Client: The target is a bacterial ABM domain-containing protein with this sequence: MNMTTLLYAEIRLKADMKDEFLDLVNSPEGFPITKSKPGFISAETAISTDESGQNTFHLWEKWEKMEDFENYMQDPNRNPECEFMQKWGSTMDGPPKMIFPELLDL

The starting binder is this nanobody: QVQLVETGGGLVQPGGSLRLSCTASGFDVKDGVLTWYRQAPGKQRELVAVIRGGNGNTNYTDSVRGRFTISRDNTKNMVYLQMNSLKPEDTAVYYCNVFGLFSWGQGTQVTVSS

Predicted structure:
Amino acid sequence: MNMTTLLYAEIRLKADMKDEFLDLVNSPEGFPITKSKPGFISAETAISTDESGQNTFHLWEKWEKMEDFENYMQDPNRNPECEFMQKWGSTMDGPPKMIFPELLDL
Amino acid sequence: QVQLVETGGGLVQPGGSLRLSCTASGFDVKDGVLTWYRQAPGKQRELVAVIRGGNGNTNYTDSVRGRFTISRDNTKNMVYLQMNSLKPEDTAVYYCNVFGLFSWGQGTQVTVSS
């Protein structure tokens, strides 16, 4: 049974790291890889800023099925030990919240 | 400060069982993507099992599917790997990780001796 997969992620950013975070997302190893993968459907992205000035990156991402997302996560540029993930992770204030809500037909 | 600590490894005969535990602090396991990896001597670290944030959906590498079960206890902030029908090929150091953590703990050794 194949079902559209929805990912919601929240990534709190370290102080003064917003521009570096977004530069990495826009780099060839960032979002362009994600968008090139079989089964990728769409993404919506946003930044929110709280009263303390902390930025949070928000992402809604749709995939044709969970298997497609799992295959994408096996890309060498998504290995936890690779240079890109180390740099990208250094901009984050803790692990992202990452959940896979049920997509509703309302 | 984010920390994941692996325990529960040991020496077991083929066909035996072990349950590994991963104690998390500094984030909620219910919201993260938690993964067990393993590394046998001279080999690259490989994905074993994953449990996803929110709905708790799981997946496994083919060599362990049907034998291993990943689960979590959100109240205790722990993730488990139940390993049944163990084989010598399962001998490795097992690591627990969360997406976004870019360092490894010491892991826990599992040895399946024939």
């Amino acid at each position: 049974m194949n079902m559209t997969t929805l990912l919601y992620a929240e990534i709190r950013l370290k102080a003064d790291m917003k521009d570096e975070f977004l530069d990495l997302v826009n780099s060839p190893e960032g979002f362009p890889i994600t968008k090139s993968k079989p089964g990728f459907i769409s993404a919506e992205t946003a930044i929110s800023t709280d009263e303390s000035g902390q930025n949070t990156f928000h992402l809604w991402e749709k995939w044709e099925k969970m298997e497609d997302f799992e295959n994408y996560m096996q890309d060498p540029n998504r290995n936890p030990e690779c240079e890109f993930m180390q740099k990208w992770g250094s901009t984050m204030d803790g692990p992202p919240k990452m959940i896979f809500p049920e997509l509703l037909d309302l | 400060q984010v920390q994941l600590v692996e325990t529960g490894g040991g020496l077991v005969q083929p066909g035996g069982s072990l349950r590994l535990s991963c104690t998390a602090s500094g984030f909620d396991v219910k919201d993260g993507v938690l993964t067990w990896y393993r590394q046998a001597p001279g080999k690259q670290r490989e994905l074993v099992a994953v449990i996803r944030g929110g709905n708790g959906n799981t997946n496994y590498t083919d060599s362990v599917r049907g034998r291993f079960t990943i689960s979590r206890d959100n109240t205790k902030n722990m993730v488990y790997l139940q390993m049944n029908s163990l084989k010598p090929e399962d001998t490795a150091v097992y690591y627990c990780n969360v997406f976004g953590l870019f360092s490894w703990g010491q892991g826990t050794q599992v040895t399946v001796s024939s």

Where does it sit?

Consultant: It spans helical residues of the target, including M66, E70, M73 and Q86, loop residues such as P80, E81, P95 and F100, and the strand residues K97 and M98. The binder's CDR1 meets that strand, CDR2 lies by target E70 and F100, and CDR3 reaches target M73, M85 and Q86. Numbering runs sequentially along each chain, with no antibody scheme. However believable they look, all structures and binding effects here are computed, not measured.

Client: What about D31Q+N55T? Binder D31 rests on target K97 and shares a backbone hydrogen bond with M98, while binder N55 hydrogen-bonds to the backbone of target F100.

Consultant: The pair is predicted to be harmless but no help, so the starting sequence remains the working design. Q31 keeps both contacts, while T55 only grazes target F100. The lost hydrogen bond may be worth little.

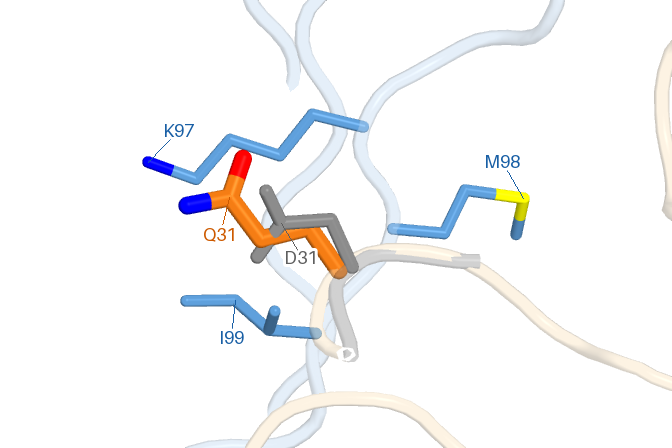
D31Q beside target K97, M98 and I99, with the old side chain gray, the new one orange and target residues blue. Here and below, any dashes link polar atoms that lie close in one sampled model; some don't hold up in repeat predictions, and the text doesn't count them.

Client: And L101W, in CDR3? The leucine has no stable contact with the target.

Consultant: The calculation strongly favors it, and it joins the working design. W101 lies against target G94 and P95, where a broad ring probably suits the exposed backbone and proline. Binder V33 also gains target M73 and F100, and binder L47 gains Q74, although CDR3 gives up contacts with target P80, M85 and P96.

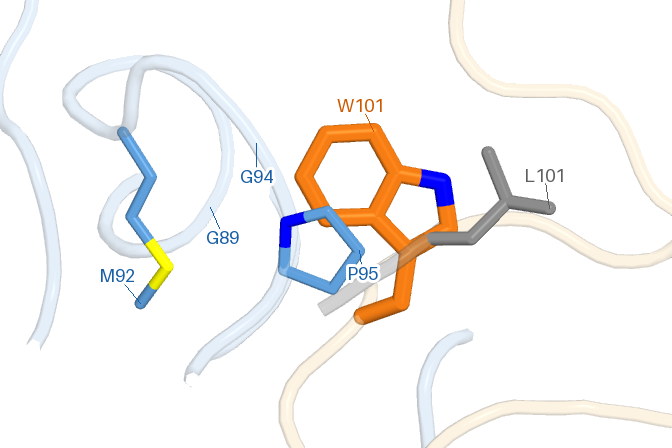
L101W with target G89, M92, G94 and P95.

Client: What does D31E do, lengthening the aspartate that touches target K97 and M98?

Consultant: It is predicted to be neutral and is not kept. E31 retains the backbone bond and adds a salt bridge to target K97. Competition from water may cancel what that charge pair offers.

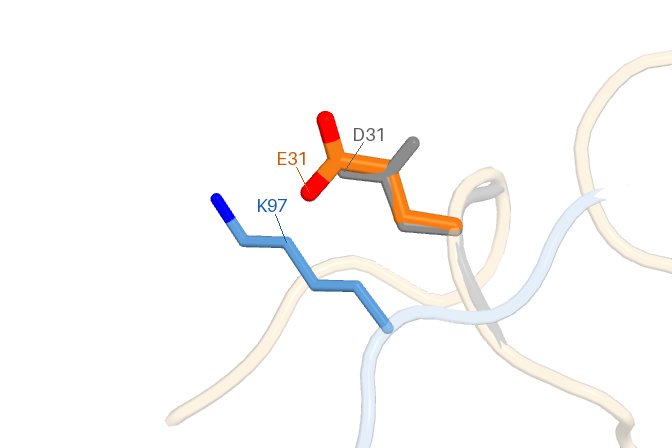
D31E next to target K97.

Client: Binder G53, in CDR2, only brushes target M98, I99 and F100. How does G53L fare?

Consultant: It is predicted to destabilize the complex, so glycine stays. The leucine does settle against target F100, and the contacts do not explain the loss.

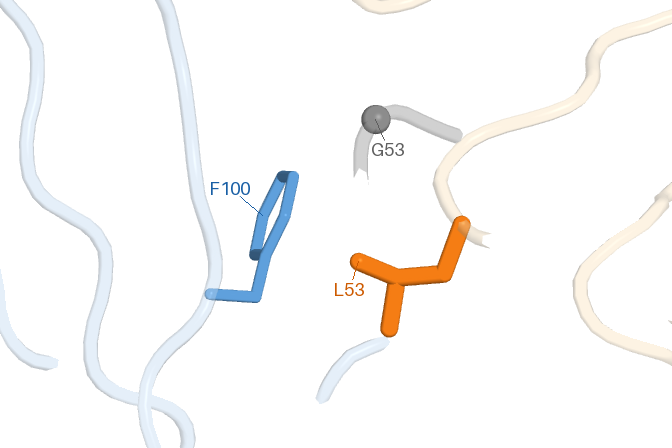
G53L near target F100, with the old binder laid onto the new pose.

Client: Take G54D+F102P. Binder G54 hardly reaches target I99, and binder F102 touches target Q86 and G89, with a backbone hydrogen bond to Q86.

Consultant: The calculation shows no real preference, and the working design stands. D54 meets target I99 and bonds to the backbone of F100. P102 keeps the old contacts and adds target M85, which suggests that an aromatic ring is dispensable there, at least alongside G54D.

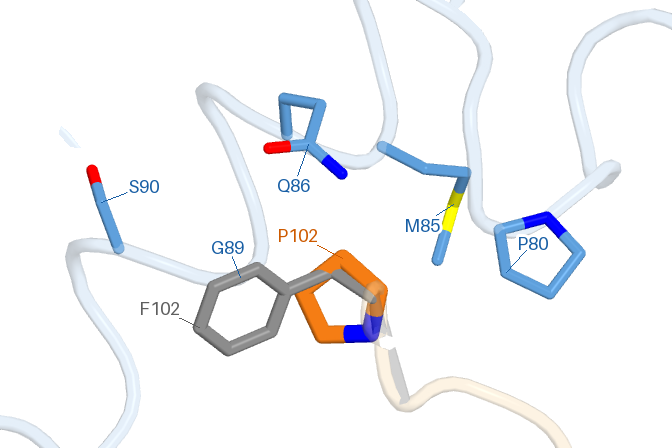
F102P among target P80, M85, Q86, G89 and S90.

Client: What of F27Y+G53E? Binder F27 leans on target P95, and G53 skims the target from M98 to F100.

Consultant: Together they are predicted to be harmless, without benefit, and neither is kept. Y27 adds a hydrogen bond to the backbone of target P96, while E53 touches target I99 and bonds to the backbone of F100. These bonds may merely replace bonds to water.

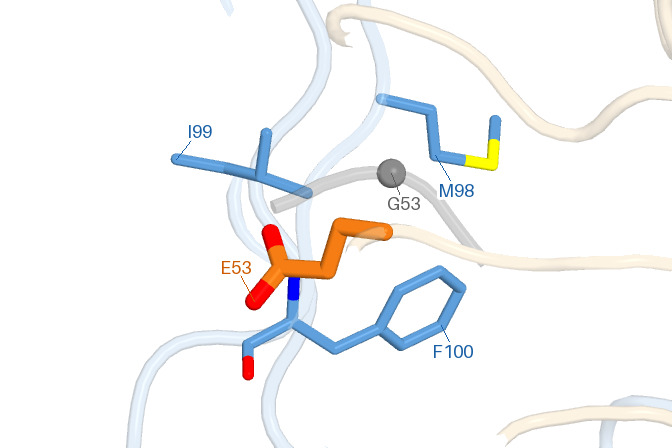
G53E alongside target M98, I99 and F100.

Client: And G32I+G100F? Binder G32 has only faint contact with target P96 and M98, as does binder G100 with target M85, M92 and P96.

Consultant: This design is disfavored by the calculation and dropped. I32 gains nothing, while the new phenylalanine reaches target I11, R78, M85, W88, M92, P96 and M98. Being so surrounded could mean crowding, but either substitution might be responsible.

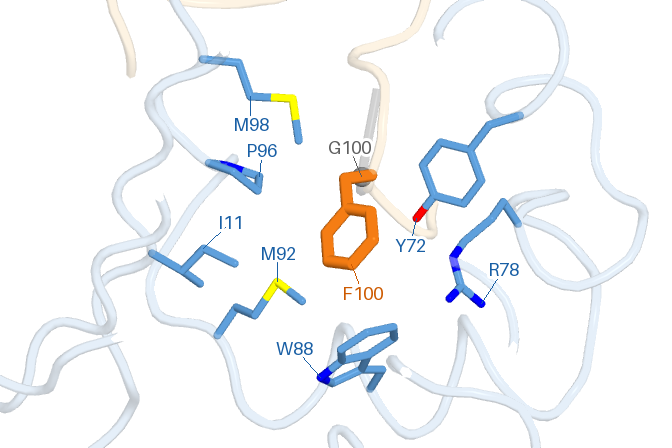
Binder G100F amid target I11, Y72, R78, W88, M92, P96 and M98.

Client: How about F27D+D31W, replacing the ring on target P95 and the aspartate on target K97 and M98?

Consultant: The combination is predicted to be harmful, so it is set aside. D27 still touches target P95 and forms a salt bridge with R12. W31 keeps the old contacts and adds target I99. Losing an aromatic ring beside the proline may outweigh these gains, though the tryptophan could also be the cause.

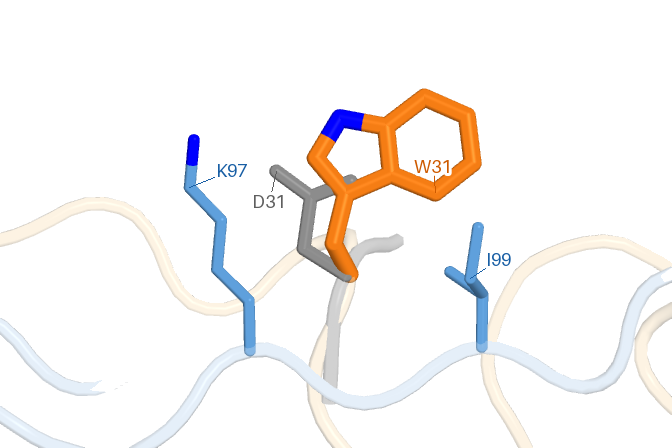
D31W with target K97 and I99.

Client: In the working design, binder F99 sits against target F69, Y72, M73 and M98. What happens with F99D?

Consultant: It is predicted to destabilize the complex greatly, and F99 stays. The aspartate only grazes target P96 and M98, and binder V33, L47 and N59 lose packing against target M73, Q74 and E70, respectively. A short, charged side chain is probably a poor match for this aromatic and methionine patch.

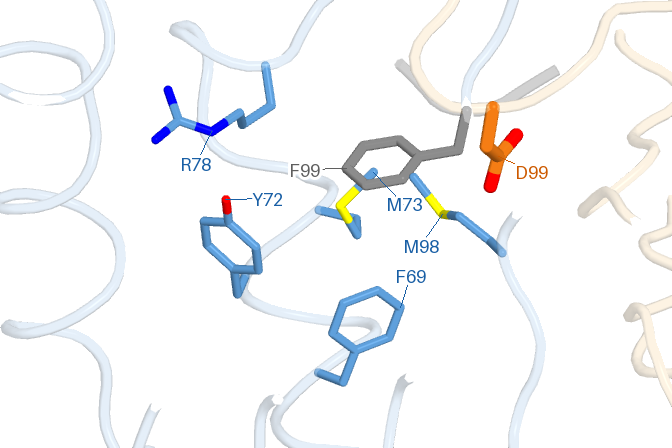
F99D facing target F69, Y72, M73, R78 and M98.

Client: Consider D31G+W101F. Binder D31 contacts target K97 and M98, and W101 covers target G94 and P95.

Consultant: The calculation strongly disfavors the pair, and neither carries forward. G31 keeps the backbone bond but loses target K97, and F101 finds no lasting contact. The V33 and L47 contacts that arrived with tryptophan vanish too. The smaller ring is a plausible cause, but the more flexible glycine may contribute.

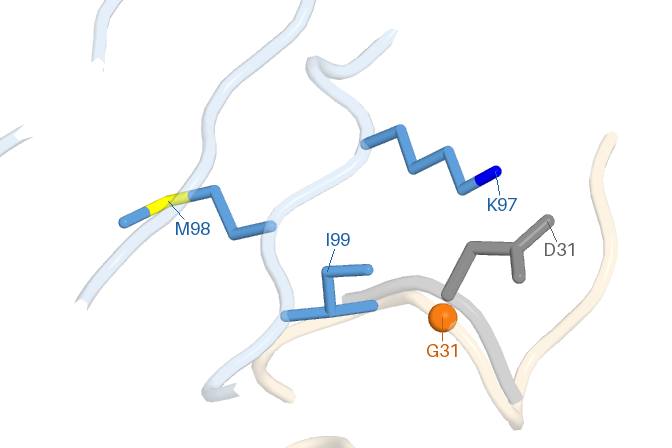
D31G beside target K97, M98 and I99.

Client: What about G100A alone, at the binder glycine that lightly touches target M85, M92 and P96?

Consultant: Predicted binding is essentially unchanged, so glycine remains. A100 rests on target P96, and binder F99 picks up target R78. There seems to be room for a methyl group, but little reward.

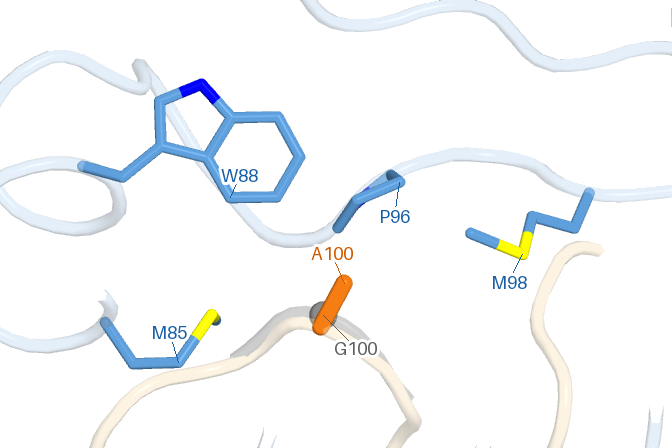
G100A with target M85, W88, P96 and M98.

Client: And F99K, putting lysine where the ring meets target F69, Y72, M73 and M98?

Consultant: That is predicted to be very harmful and is discarded. K99 holds only target M73, and the same neighboring contacts disappear as with aspartate. Since both charges fare badly, the patch likely needs a bulky nonpolar partner.

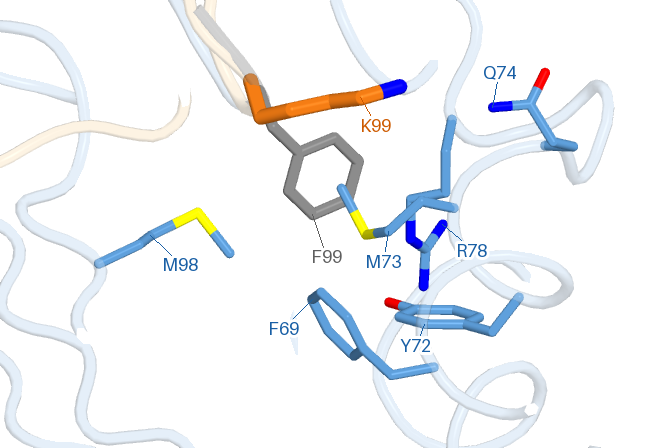
F99K facing target F69, Y72, M73, Q74, R78 and M98.

Client: How does V50Y+V98L do? Binder V50 scarcely meets target M73, and V98 lies on target P95.

Consultant: It is neither favored nor disfavored by the calculation, so both valines stay. Y50 reaches target M66, E70 and M73 and hydrogen-bonds to E70, while L98 remains on target P95. Binder N59 loses its own hold on E70, so this may be an even trade.

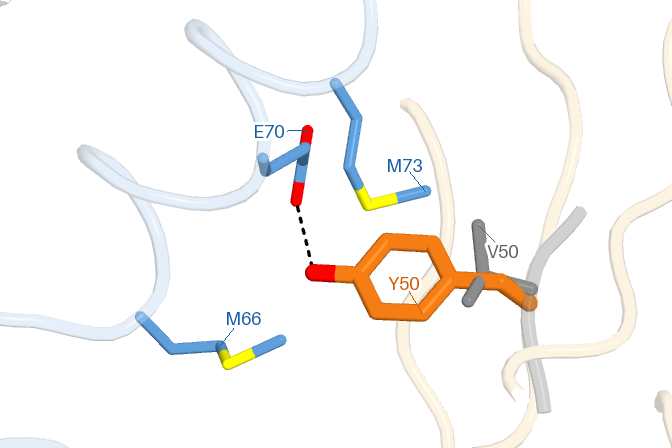
V50Y near target M66, E70 and M73.

Client: What does W101V do, with valine replacing the ring over target G94 and P95?

Consultant: It is predicted to destabilize the complex severely, and tryptophan is retained. V101 touches target P95 but not G94, and binder V33 and L47 again lose contacts. Binder F99 gains target M85, W88 and P96 without making up the difference. The large ring may help seat the whole binder.

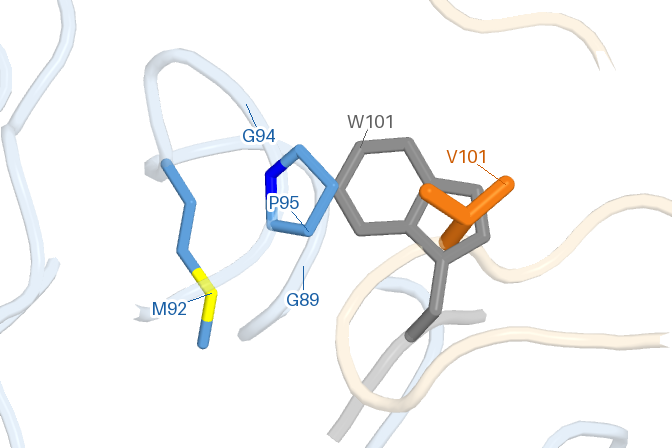
W101V with target G89, M92, G94 and P95.

Client: And G32V+N57R? Binder G32 just brushes target P96 and M98, and N57 has no consistent partner.

Consultant: The pair is predicted to be helpful, and both enter the working design. V32 still only brushes those residues and R57 has no consistent partner either, so contacts do not explain the gain. Valine might stiffen CDR1, or arginine might complement the acidic target, but their effects cannot be separated.

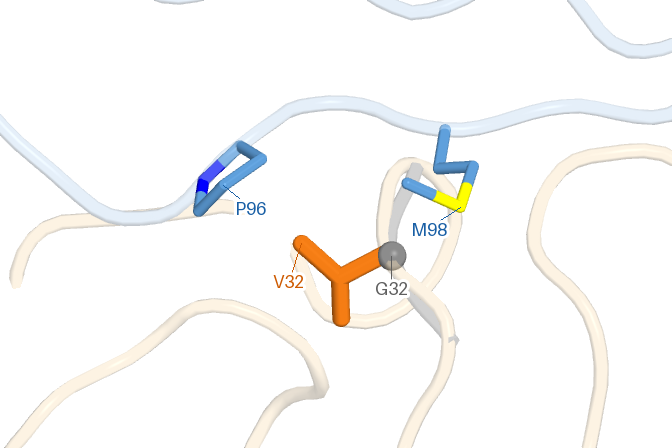
G32V beside target P96 and M98.

Client: On that background, what about W101V+S103I? Binder W101 lies on target G94 and P95, and S103 grazes target P80.

Consultant: This design is heavily disfavored by the calculation and is not adopted. V101 touches target P95 and P96, while I103 makes no stable contact. Binder F99 loses target F69 and Y72, and binder F102 loses its bond to Q86. Given the earlier result for W101V alone, removing tryptophan is the likely main cause.

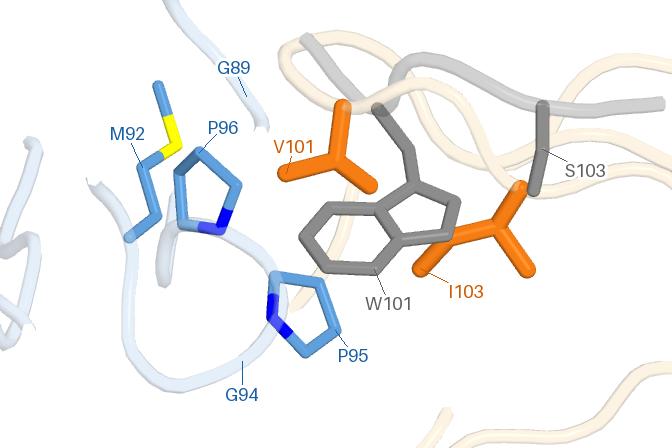
W101V+S103I with target G89, M92, G94, P95 and P96.

Client: Binder V33 contacts target M73, M98 and F100. What comes of V33I?

Consultant: It is predicted to be harmless, with no advantage, so valine stays. I33 keeps those partners and adds target F69. Valine apparently covers this nonpolar surface well enough.

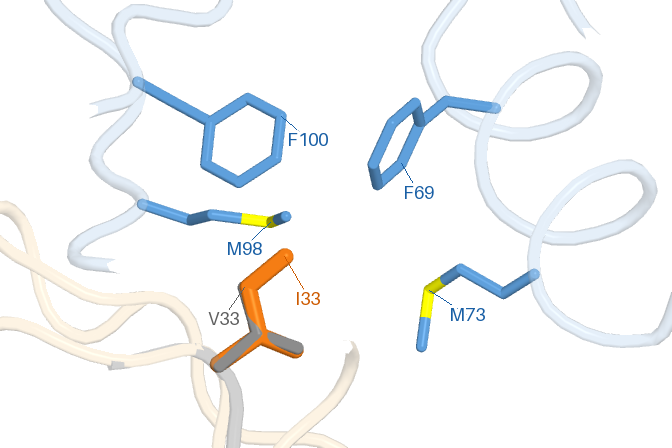
V33I among target F69, M73, M98 and F100.

Client: And R52L+G53P? Binder R52 lies against target M66 and F100 and forms a salt bridge with E70, while G53 skims target M98, I99 and F100.

Consultant: The pair is predicted to stabilize the complex and joins the working design. L52 keeps target M66 and F100 without the salt bridge, and P53 rests on F100. In the binder's framework, Y37 gains target P80 and R45 gains backbone hydrogen bonds with target N79 and E81. Binder V33, L47 and F99 lose target M73, Q74 and M98, respectively. Leucine may suit the nonpolar surface, and proline may shape the loop in a way that leucine and glutamate at 53 do not, but neither substitution can be credited alone.

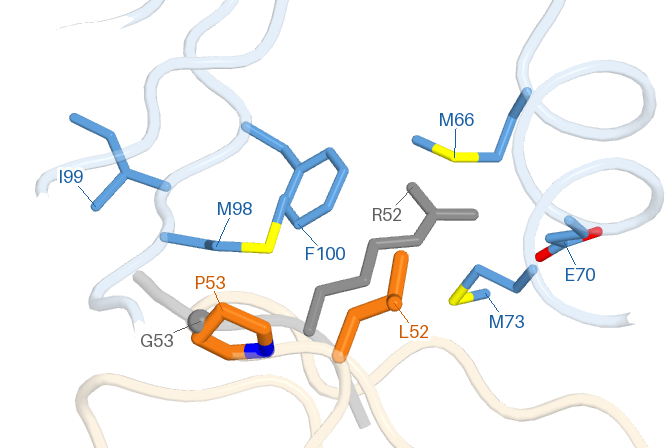
R52L+G53P with target M66, E70, M73, M98, I99 and F100.

Client: Which design comes out best overall?

Consultant: The one carrying G32V+R52L+G53P+N57R+L101W, which the calculation strongly favors over the start. Its sequence is: QVQLVETGGGLVQPGGSLRLSCTASGFDVKDVVLTWYRQAPGKQRELVAVILPGNGRTNYTDSVRGRFTISRDNTKNMVYLQMNSLKPEDTAVYYCNVFGWFSWGQGTQVTVSS

Its interface is predicted with confidence. Here binder R57 touches target M66 and forms a salt bridge with E70, as R52 does in the starting design.

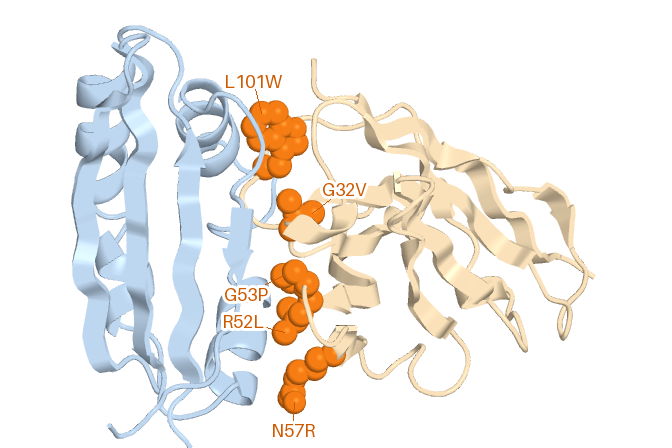
The whole final complex, with the target pale blue, the binder pale orange and side chains that differ from the start as orange spheres.

Client: So what does this target want from a binder?

Consultant: Above all, the predictions favor two aromatic residues in CDR3: phenylalanine at 99 against target F69, Y72 and M73, and tryptophan at 101 over target G94 and P95. They also favor binder V32 with R57, and L52 with P53 beside target F100, each supported only as a pair. Binder position 33 takes valine or isoleucine, and position 31 keeps its backbone bond to target M98 with every side chain tried.

They argue against a charge at binder 99, a smaller residue at 101 and leucine at 53. Bulk at binder 100 and aspartate at 27 are suspect, though each appears only with another substitution. Extra hydrogen bonds and salt bridges often leave predicted binding unchanged, so preserving the nonpolar fit around F99 and W101 comes first.